Nanobody design against a bacterial thioesterase

The site on this bacterial thioesterase posed a mixed chemical problem. Exposed valines, a proline and a tyrosine offered surface for nonpolar packing, while a loop rich in lysine and arginine put charge close by. A binder had to cover the first without stripping water from the second and leaving its charges unpaired. Every structure and binding effect described here was computed rather than measured.

Target sequence: MKNKEIKVRGYHLDQFGHVNNVRYPEMLEEARYHFFDQFPGFFSRVEKAGFYLPLTHISIHYKKSSFLDDILDIRTRIASLGETKVTIHQTISIKGTDRVILEADVVSVAVSIKTGKRASIEGDLRAELESIIQACGE

Starting nanobody (VHH) sequence: QVQLQESGGGLVQAGGSLRLSCKASGIIVSENLMTWYRQAPGKERELVALIFGGRFARTVDSVKGRFTISRDNVQNTVYLEMNNLKPEDTAVYYCNALDLEDDEDYWGQGTQVTVSS

Modelled complex:
């Protein structure tokens, strides 16, 4: 799986020359789209399997700052698959270094299209999510 | 105590439009999965549209492009804009609020929508 790369530009920065913390959630979202684009039709197949997957929680641990012209390397993977929840883990690092900028967990809850209620992730959707986990390794 | 009050139903000719409202008290609409359901005579209740969080809104395929769900957080109210109405849209429409963490929900009383040909 290819990571999302984003070069830090002036419009990312706050008055102190660091990437503004509110920009990282936007970058994390873009990286999630980039990740799932590598499985063409994934979002359509979720709904065809009978589910919506609203995002319910994002947890971000800010570790270090990033600066103009840094190339951010954003790794995305499915970290766990519970009965009704999917947890995606994301890290942002400076490309070519061991400098970790942040880590995040993003949680979605399965909702049945038929009932509108929270639902167990089963069948084709569960099988595909497990296949994606296997394809990304551990 | 939680109350959901639907309004805006009525009789309309095919091709017409209606706007349903669901005013909530005792819960905050922006913190719940807010859902419109409908039930036609002799049929099971079915999901129509839902909205959750900042940007998650969905309509089912049968009404996609014709119905829009939206929310006014100041008025604590959820709306269903229904355009190009068809006789098969005739049903009682219900508002539901669901806390996705606790799996507890609340129902409104319903509002009748009747679409004549």
């Amino acid at each position: 799986m290819k990571n999302k790369e984003i070069k830090v530009r002036g419009y990312h920065l706050d008055q102190f020359g660091h990437v503004n913390n509110v920009r990282y959630p936007e970058m994390l979202e873009e990286a999630r789209y980039h990740f799932f684009d590598q499985f063409p039709g994934f979002f359509s197949r979720v709904e065809k399997a009978g589910f919506y997957l609203p995002l319910t929680h994002i947890s971000i641990h800010y570790k270090k700052s990033s600066f103009l012209d840094d190339i951010l390397d954003i790794r995305t993977r499915i970290a766990s698959l519970g009965e009704t929840k999917v947890t995606i883990h994301q890290t942002i690092s400076i490309k070519g270094t061991d400098r970790v900028i942040l880590e995040a967990d993003v949680v979605s809850v399965a909702v049945s299209i038929k009932t509108g209620k929270r639902a167990s992730i089963e069948g084709d959707l569960r099988a595909e999510l497990e296949s994606i986990i296997q394809a990304c390794g551990e | 105590q939680v109350q959901l009050q639907e309004s805006g139903g009525g009789l309309v000719q095919a091709g017409g439009s209606l706007r349903l409202s669901c005013k909530a008290s005792g819960i905050i609409v922006s913190e719940n999965l807010m859902t419109w359901y409908r039930q036609a005579p002799g049929k099971e209740r079915e999901l129509v549209a839902l909205i959750f969080g900042g940007r998650f809104a969905r309509t089912v395929d049968s009404v996609k492009g014709r119905f829009t769900i939206s929310r006014d957080n100041v008025q604590n109210t959820v709306y269903l804009e229904m355009n190009n109405l068809k006789p098969e849209d005739t049903a009682v429409y219900y508002c539901n609020a669901l806390d996705l963490e606790d799996d507890e929900d609340y129902w409104g009383q319903g509002t009748q929508v009747t679409v004549s040909s």

Numbering ran sequentially along each chain, not by an antibody scheme. At the start, the binder's CDR2 loop lay against target residues Y52 to T56, and its CDR3 loop reached target T56, K85, K117 and R118. Binder L33 touched target V111, and framework Y37 hydrogen-bonded to the backbone of target T115. Each candidate was built on the best design so far, called the reference.

1. R58H with D105E seemed to leave predicted affinity higher. In CDR2, binder R58 had formed a salt bridge with target E47 and rested on target Y52; H58 lay against target I113 instead. In CDR3, the longer E105 kept the salt bridge to target K117. Other packing shifted both ways, with binder L100 gaining target P54 and binder F52 trading target T56 for Y52. Neither change was tested alone, and both entered the reference.

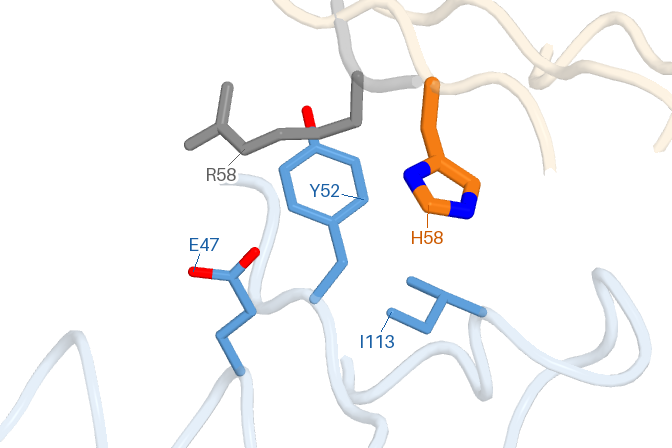
R58H with target E47, Y52 and I113, showing the old side chain in gray, the new in orange and target residues in blue. Dashes in these pictures mark polar contacts in a single prediction; the description keeps to bonds found in a majority of the models.

2. Against the reference, L50S with E101Y lowered predicted affinity sharply. Binder L50 in CDR2 had only grazed target G116, whereas E101 in CDR3 had packed against target T56 and made a backbone hydrogen bond with target R118. The candidate had no reliable bound arrangement. Replacing an acid with a bulky ring near a basic loop was one plausible cause.

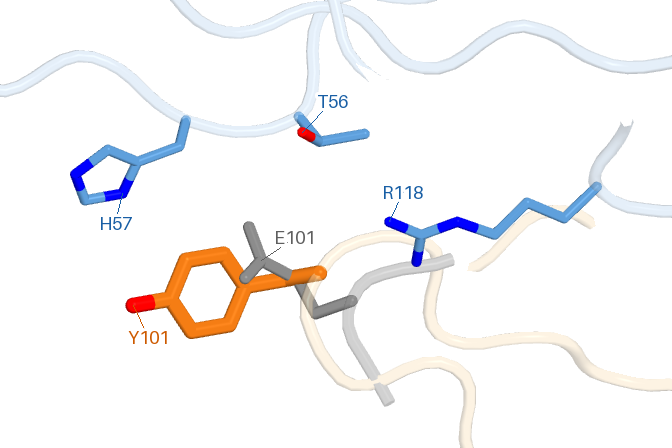
E101Y with target T56, H57 and R118.

3. By the model's account, N96E with L98I likely diminished binding. Both sat in CDR3 by target K117: E96 turned a marginal contact into a salt bridge, and I98 packed against the lysine as leucine had. Binder L47 also gained target G116. These contacts did not explain the decline, and the reference stood.

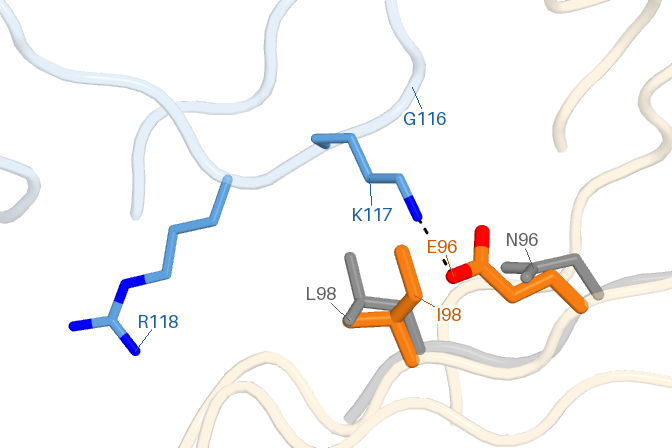
L98I and N96E with target G116, K117 and R118.

4. The candidate with L50T and F52N was classed as strongly affinity-reducing in the prediction. In CDR2, binder F52 had covered target Y52 and P54, while L50 had scarcely reached target G116. No trustworthy complex emerged, perhaps because a small polar amide could not replace a phenyl ring against those cyclic side chains.

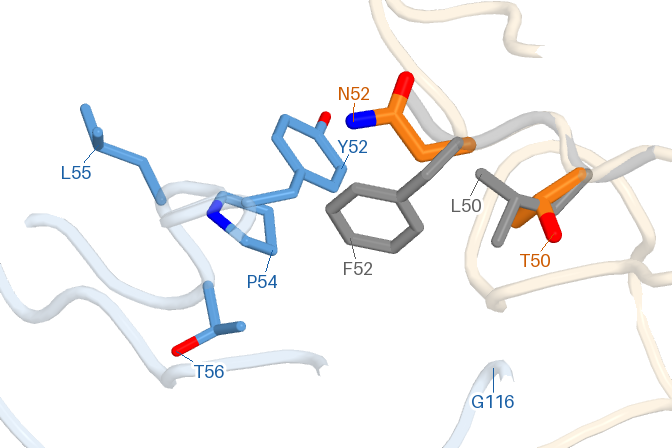
F52N and L50T, laid onto the earlier design's pose, with target Y52, P54, L55, T56 and G116.

5. L33F with F56L appeared to leave modelled affinity far lower. Binder L33 in CDR1 had rested on target V111, and F56 in CDR2 on target Y52. The candidate could not be placed with confidence. Both changes kept nonpolar character, which suggested a problem of shape, such as a ring crowding the target valine.

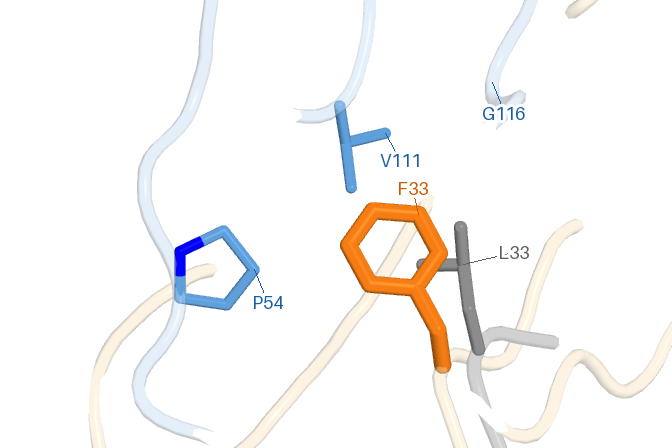
L33F with target P54, V111 and G116.

6. Relative to the reference, F56Y with L100T greatly lowered computed affinity. Binder L100 in CDR3 had nestled among target P54, T56, V111 and R118, with a backbone hydrogen bond to the last. No dependable pose remained. Threonine would have filled less of this patch, while tyrosine added a hydroxyl near target Y52; either could have been costly.

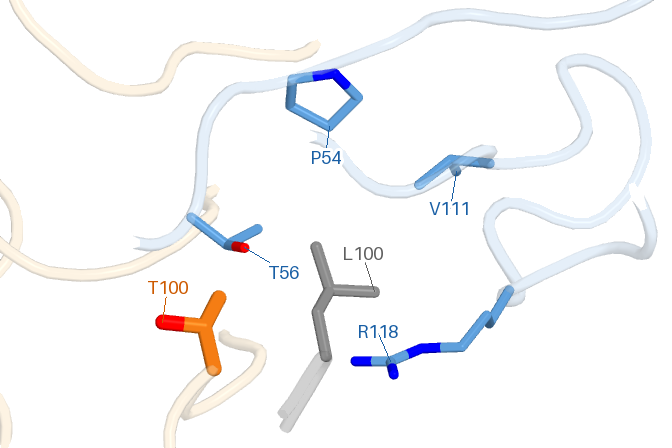
L100T with target P54, T56, V111 and R118.

7. The model indicated that N96D with L100Y likely diminished binding severely. Binder N96 had only brushed target K117, so suspicion fell more on position 100, where a rigid phenol may not have fitted leucine's place by target P54 and V111. The complex was too uncertain to check this.

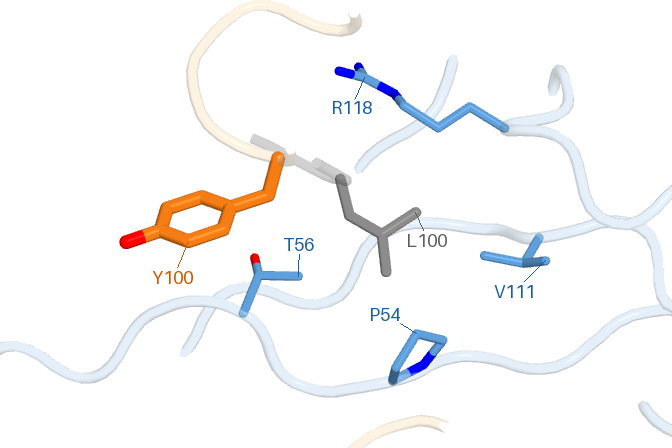
L100Y, laid onto the earlier design's pose, with target P54, T56, V111 and R118.

8. For L100T with D102T, the predicted classification was strongly affinity-reducing. Binder D102 in CDR3 had made only glancing contact with target R118, and the new contacts could not be assigned. Threonine at binder position 100 had now fared badly with different partners, hinting that leucine's larger nonpolar surface mattered.

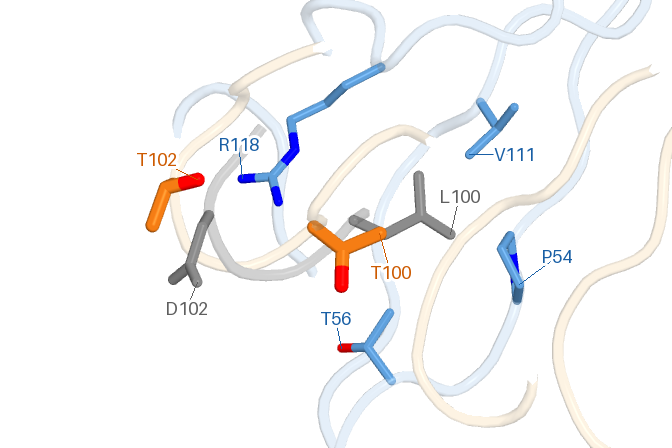
L100T and D102T with target P54, T56, V111 and R118.

9. F56T with L100I seemed to leave expected affinity lower. The binder's new threonine still touched target Y52, and I100 kept leucine's contacts while adding target V109. The contacts alone therefore gave no reason for the loss. Threonine may have covered less of the target ring, or isoleucine's branching near the backbone may have strained CDR3. Neither change was kept.

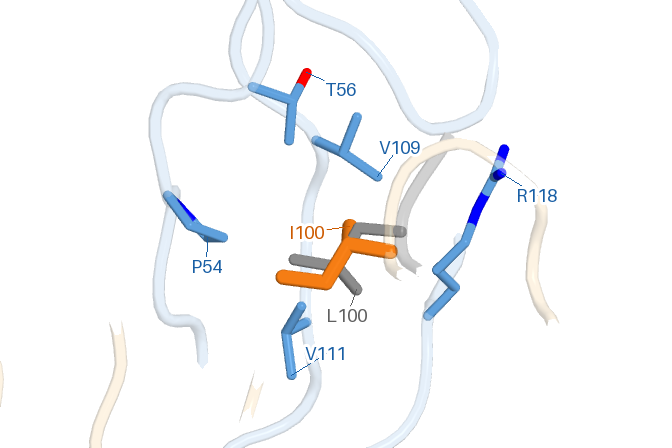
L100I with target P54, T56, V109, V111 and R118.

10. With the reference as baseline, G54E, F56L, A57V and D103N together raised predicted affinity. In CDR2, L56 kept target Y52 and added P54, while E54 and V57 had no lasting target contact. In CDR3, N103 lay against target R118 as aspartate had. Unchanged binder R55 gained a salt bridge to target E29 and a hydrogen bond to target Y33, and binder H58 gained a hydrogen bond to target Y52. Packing was lost between binder F52 and target Y52, and between binder L100 and target R118. CDR2 may have settled differently, bringing its polar groups to new partners. All four changes were carried forward, and the tolerance of L56 here cast suspicion on L33F in candidate 5.

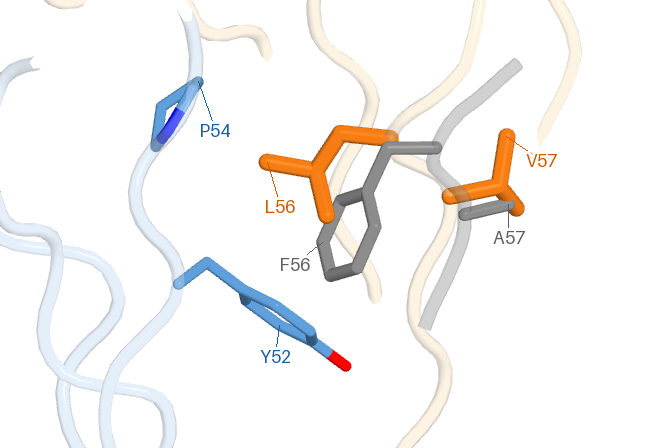
F56L and A57V with target Y52 and P54.

11. According to the model, L33S, R55E, L98M and E101D likely diminished binding greatly. No credible pose was found, and each change had a possible cost. Binder S33 offered target V111 less nonpolar surface, E55 put like charge by target E29, M98 altered the packing surface for target K117, and D101 shortened a residue that had hydrogen-bonded to target T56.

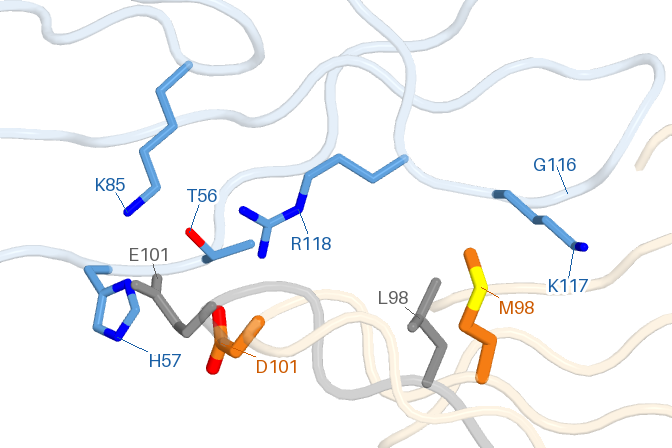
E101D and L98M with target T56, H57, K85, K117 and R118.

12. The candidate with I28T and D102E was classed as affinity-enhancing in the computation. Binder position 28 in CDR1 had no persistent target contact before or after, and E102 gave up aspartate's faint contact with target R118. Elsewhere, binder E101 gained a hydrogen bond to target H57, and framework L47 came against target G116. The benefit was presumably indirect. This candidate became the reference.

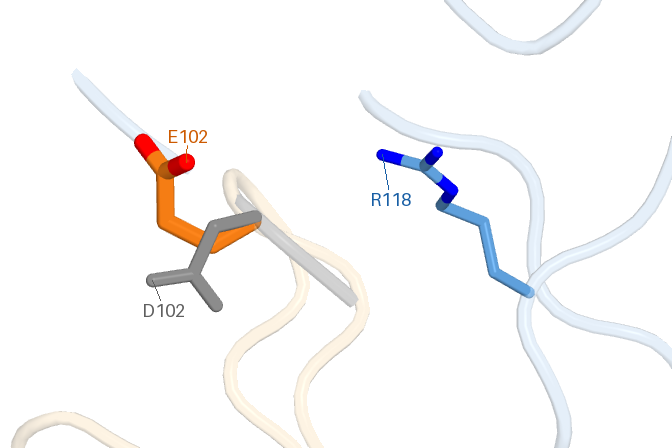
D102E with target R118.

13. F52A, L56Y, N96Y and L98Y appeared to leave predicted affinity much lower. Binder F52 and L56 had together covered target Y52, P54 and T56, while binder L98 and, faintly, N96 had met target K117. The binder's placement became uncertain. Removing one ring and adding others plausibly left a gap in one place and crowding elsewhere.

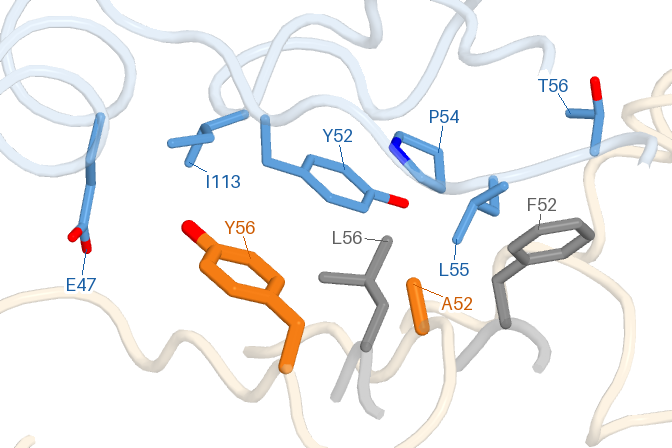
L56Y and F52A with target E47, Y52, P54, L55, T56 and I113.

14. Compared with the reference, E101V with N103G lowered modelled affinity. Binder V101 still packed against target T56 but lost glutamate's hydrogen bonds to target T56 and H57, its salt bridge to K85 and its backbone bond with R118. Binder G103 hardly reached target R118, although L100 regained packing there. The lost polar network was a likely cause, with glycine's flexibility another possibility. The reference was retained.

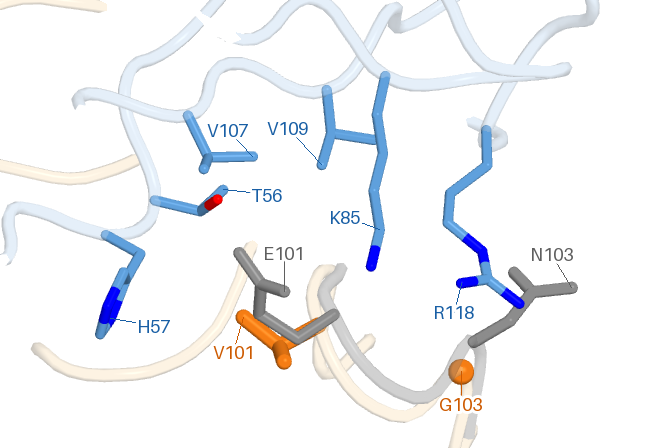
E101V and N103G with target T56, H57, K85 and R118.

15. From the model, F52L with L100D likely weakened binding by a wide margin. Binder L100 had sat against target T56, V109 and V111, where burying a carboxylate would be expensive. Binder L52 also offered target P54 and T56 less surface than phenylalanine. Without a reliable complex, these costs remained inferences.

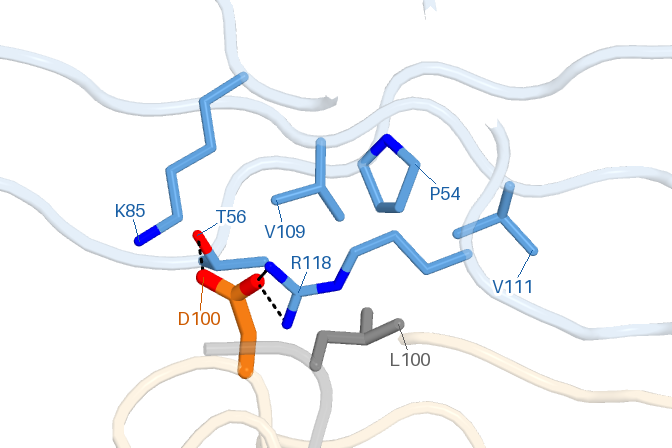
L100D with target P54, T56, K85, V109, V111 and R118.

16. For F52P with L100F, the computed classification was strongly affinity-reducing. No convincing arrangement emerged. Proline removed the binder ring from target P54 and T56 and may have distorted CDR2. Phenylalanine kept binder position 100 nonpolar but may have been too bulky beside target V109 and V111.

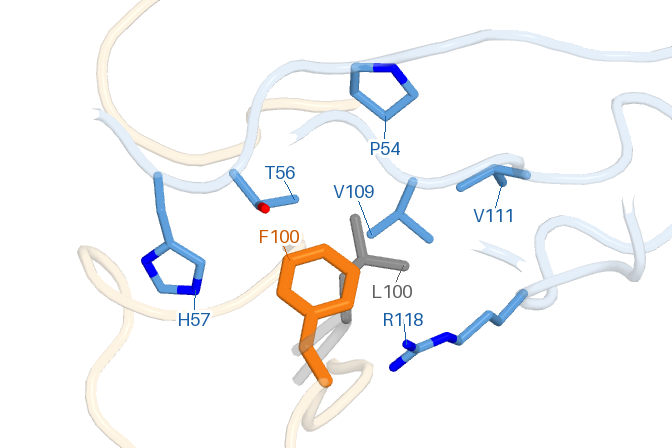
L100F with target P54, T56, H57, V109, V111 and R118.

17. L98V with N103L seemed to leave predicted affinity far lower. Binder L98 had lain against target K117, and binder N103 against target R118; the candidate's own contacts were unresolved. The shorter valine may have fallen short of the lysine's hydrocarbon stem, while leucine placed a nonpolar group near the arginine's charge. Neither change was adopted.

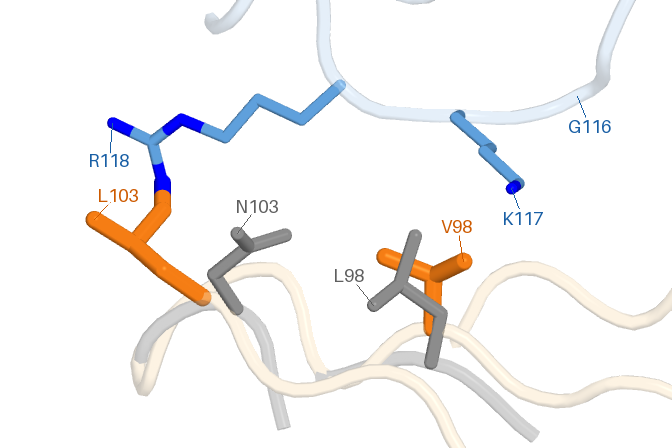
L98V and N103L with target G116, K117 and R118.

The best design overall was candidate 12, carrying I28T, G54E, F56L, A57V, R58H, D102E, D103N and D105E. It was predicted to bind far better than the start, with moderate confidence in the modelled interface.

Final sequence: QVQLQESGGGLVQAGGSLRLSCKASGITVSENLMTWYRQAPGKERELVALIFGERLVHTVDSVKGRFTISRDNVQNTVYLEMNNLKPEDTAVYYCNALDLEENEEYWGQGTQVTVSS

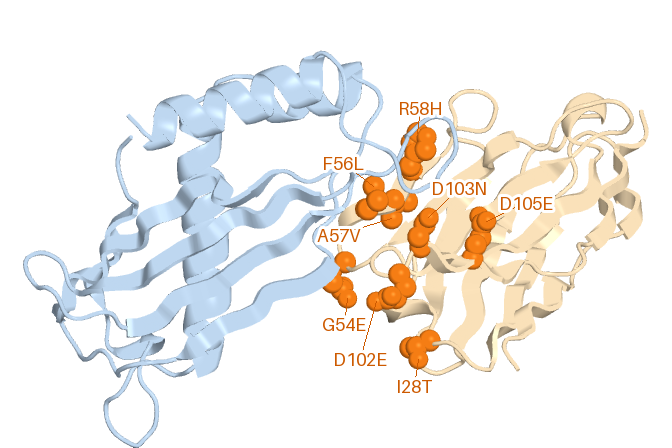
The whole final complex, with the target in pale blue, the binder in pale orange and side chains that differ from the start as orange spheres.

The predictions favored a nonpolar center of closely matched shapes: binder L100 against target T56, V109 and V111, binder F52 against target P54 and T56, binder L56 against target Y52 and P54, and binder L33 against target V111. Every candidate that replaced L33, F52 or L100 fared worse, although changes always came in groups, so no single one could take the blame.

Around that center, the predictions favored polar side chains with specific partners. Binder E101 engaged target T56, H57 and K85, binder R55 engaged target E29 and Y33, and binder H58 met target Y52 and I113. Along the basic loop, binder L98 and an acid at 105 held target K117, binder N103 lay against target R118, and framework Y37 bonded to the backbone of target T115. Binder R45 remained near target K117, a possible source of repulsion that went untested.

The predictions argued against polar or aromatic residues at binder position 100, removal of the ring at 52, tyrosine at 56, small polar residues at 50, and replacement of L98 or E101. They also discouraged judging a change by one new contact: an added salt bridge accompanied a predicted loss, while changes with no lasting target contact accompanied a predicted gain.